# Designing a minibinder against a hydrogenase maturation protease

The target is a bacterial hydrogenase maturation protease, an enzyme that trims the large subunit of a nickel-iron hydrogenase.

Target sequence: MIPNQEKNTQPSVLVIGYGNTLRSDDGVGQQVATLVEEWKLPYIRSYAVHQLTPELAAELATVQRAIFIDAYPESTTVQVYPLTDEVPETTNCLGHTSNPRSLLTLAKQVYGVAPAAWWVLIPAVNFDFGEQFSPTTQAAIAVALEKIKQLVSEF

Starting minibinder, 70 residues long: GLEPYVEEYLGRFKRMRPKNMAEAFEAIAILIKQIRREAKQLGLTQDETNEIVRRFVLAAARYQRAVMAQ

All structures and binding effects described here are predicted by computation, and none has been measured.

The site on the target comprises loop residues Q51, L52, T53 and T97 and helical residues P54, E55, S102, L103, L106, Q109, V110 and Y111. The starting binder faces it with M21, F25, I28 and R36 on helix 2 and V53, R54, V57, A61 and R65 on helix 3. Each variant is made from, and compared with, the best design so far, called the parent.

## M21Y and A29N

What happens when helix 2 takes two larger side chains, M21Y and A29N?

The variant is predicted to bind worse. Y21 lies against target Q51, T53 and P54, just as methionine does, while position 29 trades a faint contact with target Q109 for one with T105. Such similar contacts do not explain the loss. The starting design remains the parent.

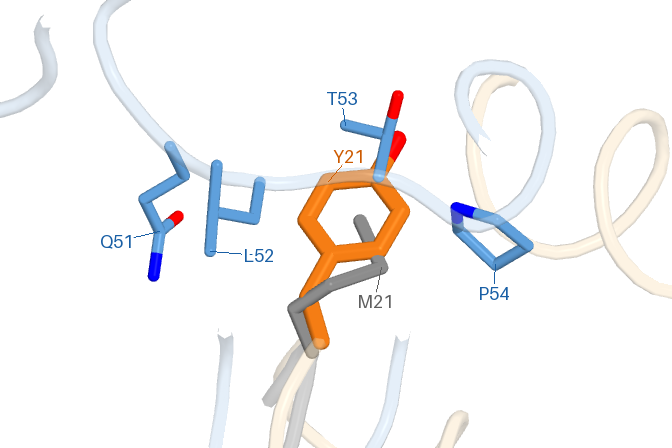
M21Y beside target Q51, L52, T53 and P54, with the old side chain in gray, the new one in orange and target residues in blue. The close-ups each come from a single predicted structure, whose polar contacts are dashed; the text counts only contacts that most of the models share.

## I32V, A61R and M68L

Do I32V, A61R and M68L help or hurt?

They are expected to hurt badly, and the variant cannot be placed reliably on the target. In the parent, I32 and M68 only graze the site, but A61 sits against target P54 and E55. Arginine could in principle pair with that glutamate, yet it may be too long for the space.

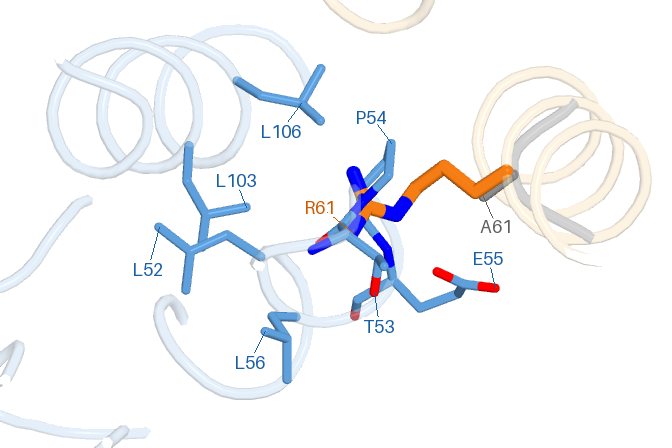
A61R laid onto the parent's pose, near target T53, P54, E55 and L106.

## A22V and I28V

How does the binder fare with two valines on helix 2, A22V and I28V?

The result is a large predicted loss, with no dependable binding pose. The parent's A22 skims target N99, and its I28 rests on target P54. Shortening I28 may loosen the packing on the proline, and valine suits a helix less well than the alanine at 22, but these effects cannot be separated.

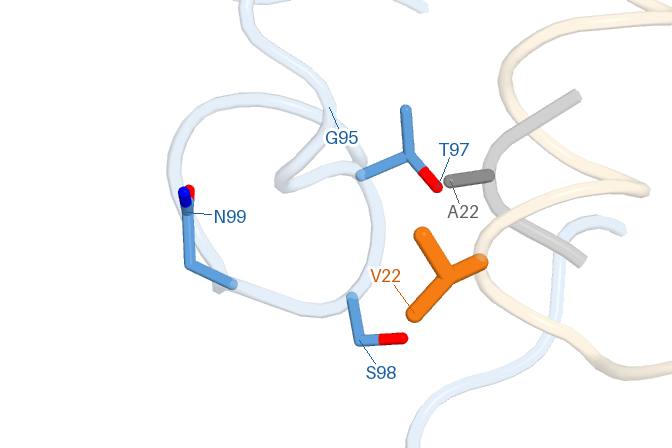
A22V with target G95, T97, S98 and N99.

## M21Y, F25T and V57I

What follows from combining M21Y, F25T and V57I?

This combination is predicted to be very damaging, and its placement is uncertain. The parent's F25 lies among target L52, T53, P54, S102, L103 and L106, a largely nonpolar surface that threonine is probably too small to cover. Binder V57, which meets target L106, also changes, as does M21, so F25T cannot take all the blame.

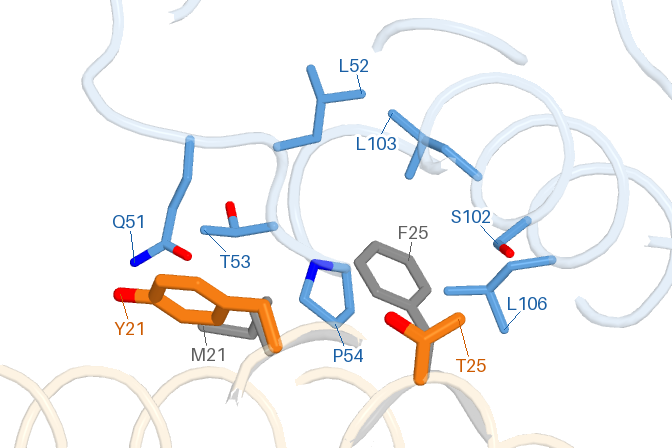
F25T and M21Y superimposed on the parent's pose, with target Q51 to P54, S102, L103 and L106.

## M21E, V53I and R62A

Is the more acidic binder made by M21E, V53I and R62A an improvement?

No, it is predicted to bind far worse, and no convincing complex emerges. Glutamate puts a charge where M21 covers target Q51, T53 and P54, which may be costly to bury. On helix 3, the substitutions enlarge V53 against target V110 and remove an arginine that lightly touches target E55.

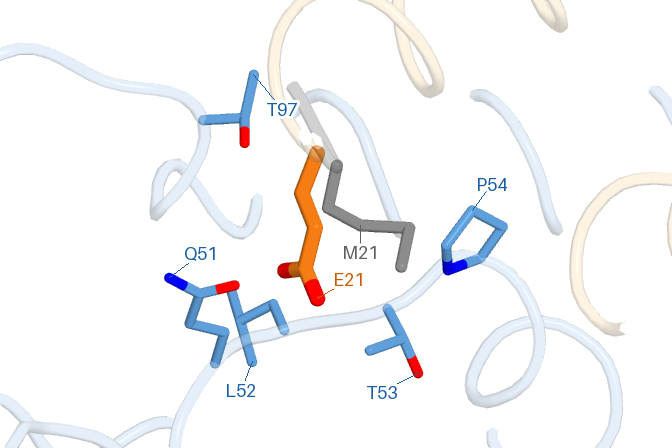
M21E among target Q51, L52, T53, P54 and T97.

## A22Y, A61L and R65A

What do A22Y, A61L and R65A do together?

They are expected to reduce affinity sharply, leaving the pose unresolved. Alanine cannot replace the salt bridge from binder R65 to target E55, and is probably too short to reach target T53. The other substitutions may cause crowding, at position 22 near target N99 and at position 61 against target P54 and E55.

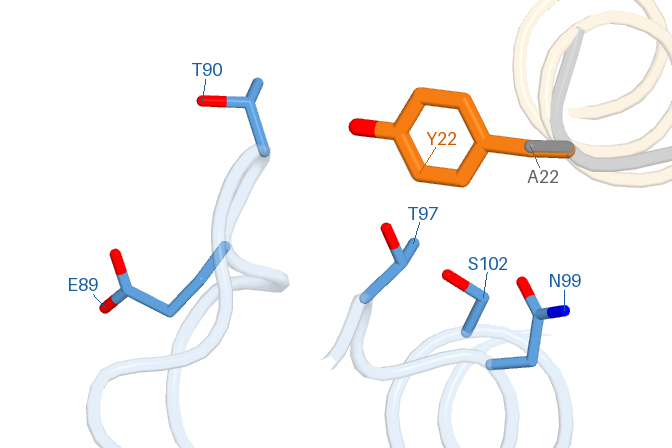
A22Y overlaid on the parent's pose, with target E89, T90, T97, N99 and S102.

## A22Q and R36V

Are A22Q and R36V, at opposite ends of helix 2, tolerated?

The pair brings a steep predicted loss, with no trustworthy pose. The parent's R36 donates a hydrogen bond to the backbone of target Q109, which a valine side chain cannot do. Glutamine at 22 may also need more room than the target offers around N99.

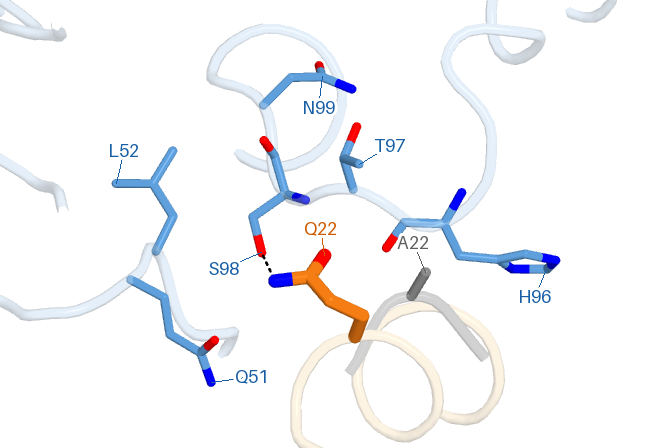
A22Q near target Q51, L52 and H96 to N99.

## F25Q, A29S and A61H

How does the interface respond to the polar substitutions F25Q, A29S and A61H?

Binding is predicted to be much weaker, and the new contacts cannot be assigned. A likely cause is the loss of the F25 ring from among the target's leucines. Histidine also adds bulk against target P54 and E55, whereas serine replaces an alanine that scarcely reaches target Q109.

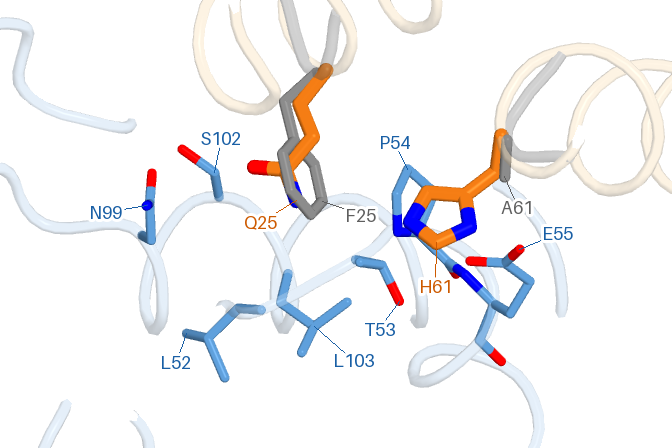
F25Q and A61H placed on the parent's pose, with target L52 to E55, N99, S102 and L103.

## R36L, V53G and R62H

Which way do R36L, V53G and R62H move the design?

It is predicted to bind far worse and has no well-defined pose. Leucine cannot keep the hydrogen bond from R36 to target Q109, and glycine leaves no side chain to meet target V110, so this end of the interface plausibly loses its hold. Binder position 62 also gives up most of its positive charge near target E55.

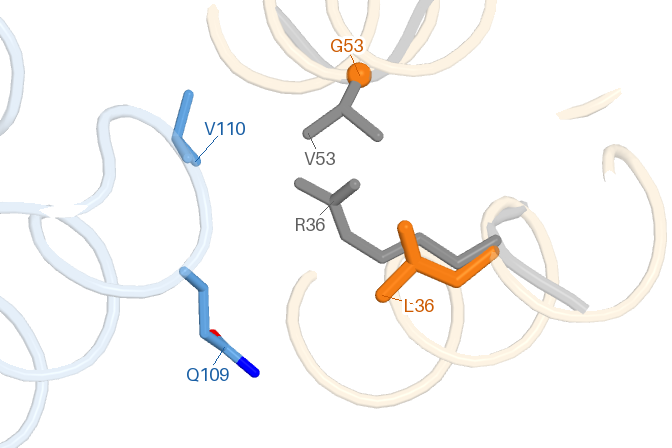
R36L and V53G laid onto the parent's pose, beside target Q109 and V110.

## M21H, F25Q and M68Y

What is the effect of M21H, F25Q and M68Y?

They are expected to hurt severely, and the binder's position is left in doubt. In the parent, M21 and F25 together cover target Q51 to P54, and more polar side chains probably do this poorly. The role of tyrosine at 68, where methionine just brushes target Q51, is unknown. The starting design is still the parent.

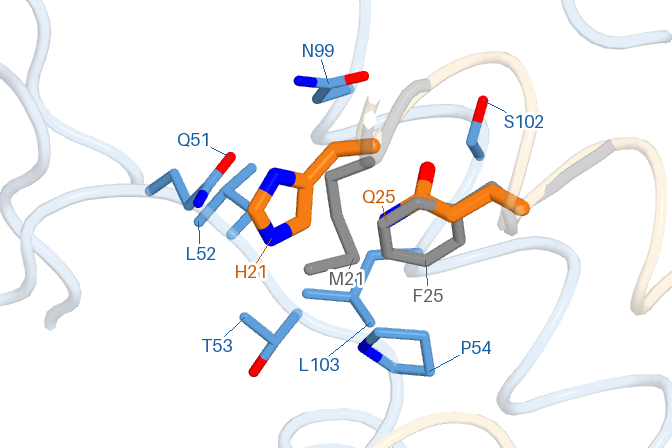
F25Q and M21H on the parent's pose, with target Q51 to P54, N99, S102 and L103.

## A29G and M68E

Do A29G and M68E help or hurt?

They are expected to help, and this variant becomes the parent. E68, near the end of helix 3, forms a hydrogen bond with target Q51, which methionine only brushes. A carboxylate is a natural partner for a glutamine amide, so this bond may explain the gain, although M68E is not tested alone. Position 29 stays in faint contact with target Q109, and binder A61 ceases to rest against target E55.

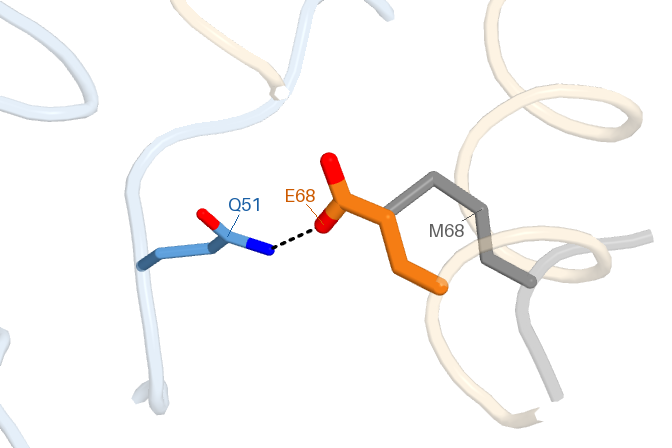
M68E with target Q51.

## E7R, E26D and A61S

What comes of adding E7R, E26D and A61S, one on each helix?

The outcome is a predicted gain, and all three are carried forward. Where alanine rests only on target P54, S61 also meets target E55 and forms hydrogen bonds with its backbone and side chain. Serine seems small enough to fit where arginine, leucine and histidine may not. Positions 7 and 26 make no lasting target contact before or after, so A61S is the likeliest contributor, though it is not isolated.

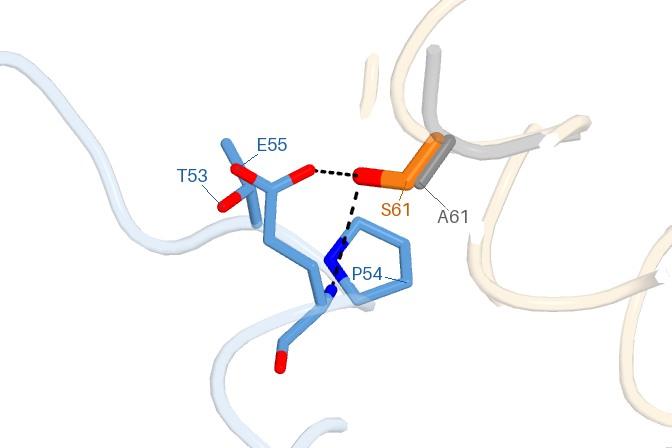
A61S beside target T53, P54 and E55.

## M21R, A22L and I28M

Can helix 2 accommodate M21R, A22L and I28M?

The set is predicted to be highly damaging, and the binder adopts a different pose. In the parent, M21 covers target Q51, T53 and P54, and A22 now rests on target T97. Neither R21 nor L22 keeps a stable contact, and position 28 moves from target P54 to V110. The original side chains appear to help hold helix 2 in register, and they are retained.

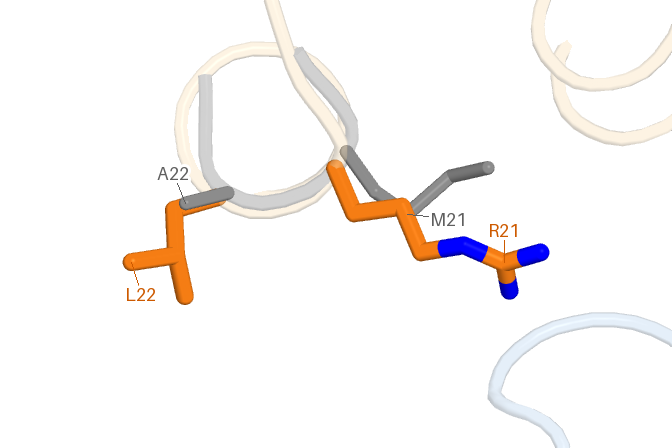
M21R and A22L, with the parent laid onto the new pose and no target residue near enough to draw.

## I28V, I32K and V57F

How do I28V, I32K and V57F compare with the parent's residues?

They are expected to reduce affinity greatly, and no reliable pose is found. Both I28 and V57 of this parent lean on target P54, so shrinking one and enlarging the other may spoil a close fit. Lysine also brings a charge to where I32 skirts target L106, Q109 and V110, a mostly nonpolar neighborhood.

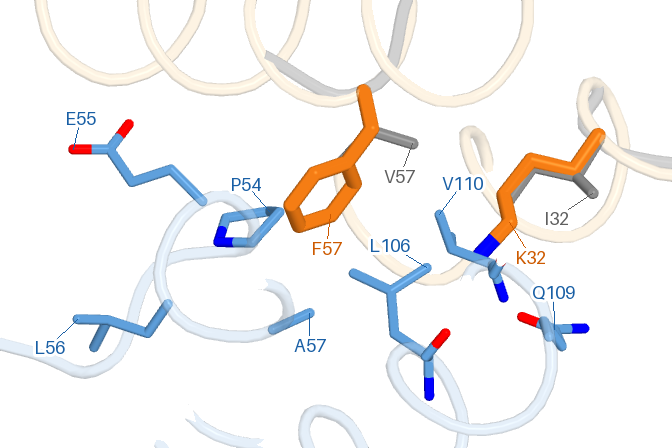
I32K and V57F overlaid on the parent's pose, with target P54 to A57, L106, Q109 and V110.

## A39G, L58F and Y63H

What happens with A39G on helix 2 and L58F and Y63H on helix 3?

The variant is predicted to bind better and becomes the parent. Positions 39 and 63 have no persistent target contact in either design, and position 58 only grazes target E55 in both. The difference appears at the unchanged binder R62, which now lies against E55 and forms a salt bridge with it. The benefit may therefore be indirect, and the contacts do not show which substitution causes it.

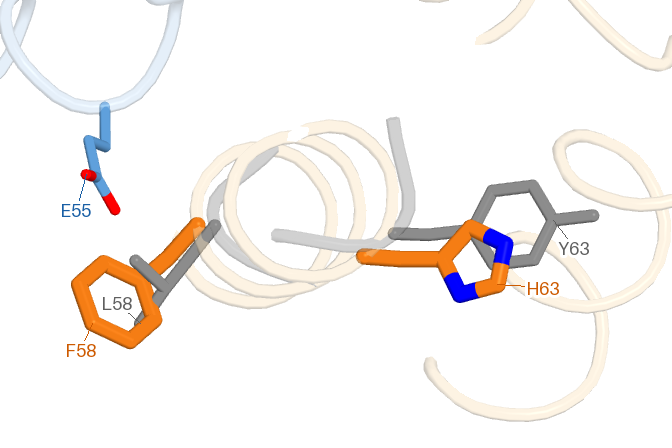
L58F and Y63H with target E55.

## V53L and V57I

Does one extra carbon at each of two helix 3 positions, V53L and V57I, make a difference?

Yes, it brings a large predicted loss, so the parent is kept. I57 reaches target L106 and V110 in addition to P54, but L53 barely meets V110, where valine sits snugly. Binder R62 also loses its packing and salt bridge with target E55. The added bulk may shift helix 3, costing more than the new contacts repay.

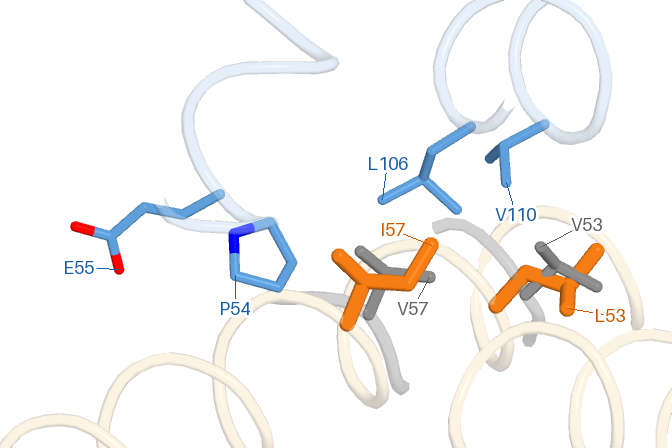
V57I and V53L with target P54, E55, L106 and V110.

## The resulting design

The best design overall carries E7R, E26D, A29G, A39G, L58F, A61S, Y63H and M68E. It is predicted to bind far better than the start, and its interface is modelled with confidence.

Final sequence: GLEPYVREYLGRFKRMRPKNMAEAFDAIGILIKQIRREGKQLGLTQDETNEIVRRFVFAASRHQRAVEAQ

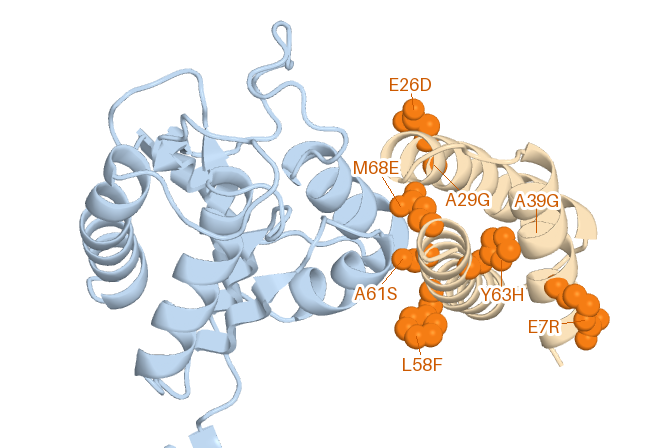
The whole final complex, with the target in pale blue, the binder in pale orange and side chains that differ from the start as orange spheres.

## What this target wants from a binder

The predictions favor a closely fitted nonpolar center. Binder F25 spans the surface from target L52 to L103 and L106, while binder M21, I28 and V57 gather around target P54. Small A22 sits on target T97. At one end, binder V53 meets target V110, binder R54 lies along target V110 and Y111, and binder R36 donates a hydrogen bond to the backbone of target Q109.

At the other end, they favor polar partners on helix 3. Target E55 takes salt bridges from R62 and R65 and, in the final design, a hydrogen bond to its backbone from the small S61. Target Q51 pairs with binder E68.

They disfavor polar replacements for binder F25, charged or aromatic residues at 21, larger side chains at 22, 53, 57 and 61, changes at 28 and 32, and removal of the arginines at 36, 62 and 65. Because every variant combines substitutions, each of these preferences is an inference from groups of changes.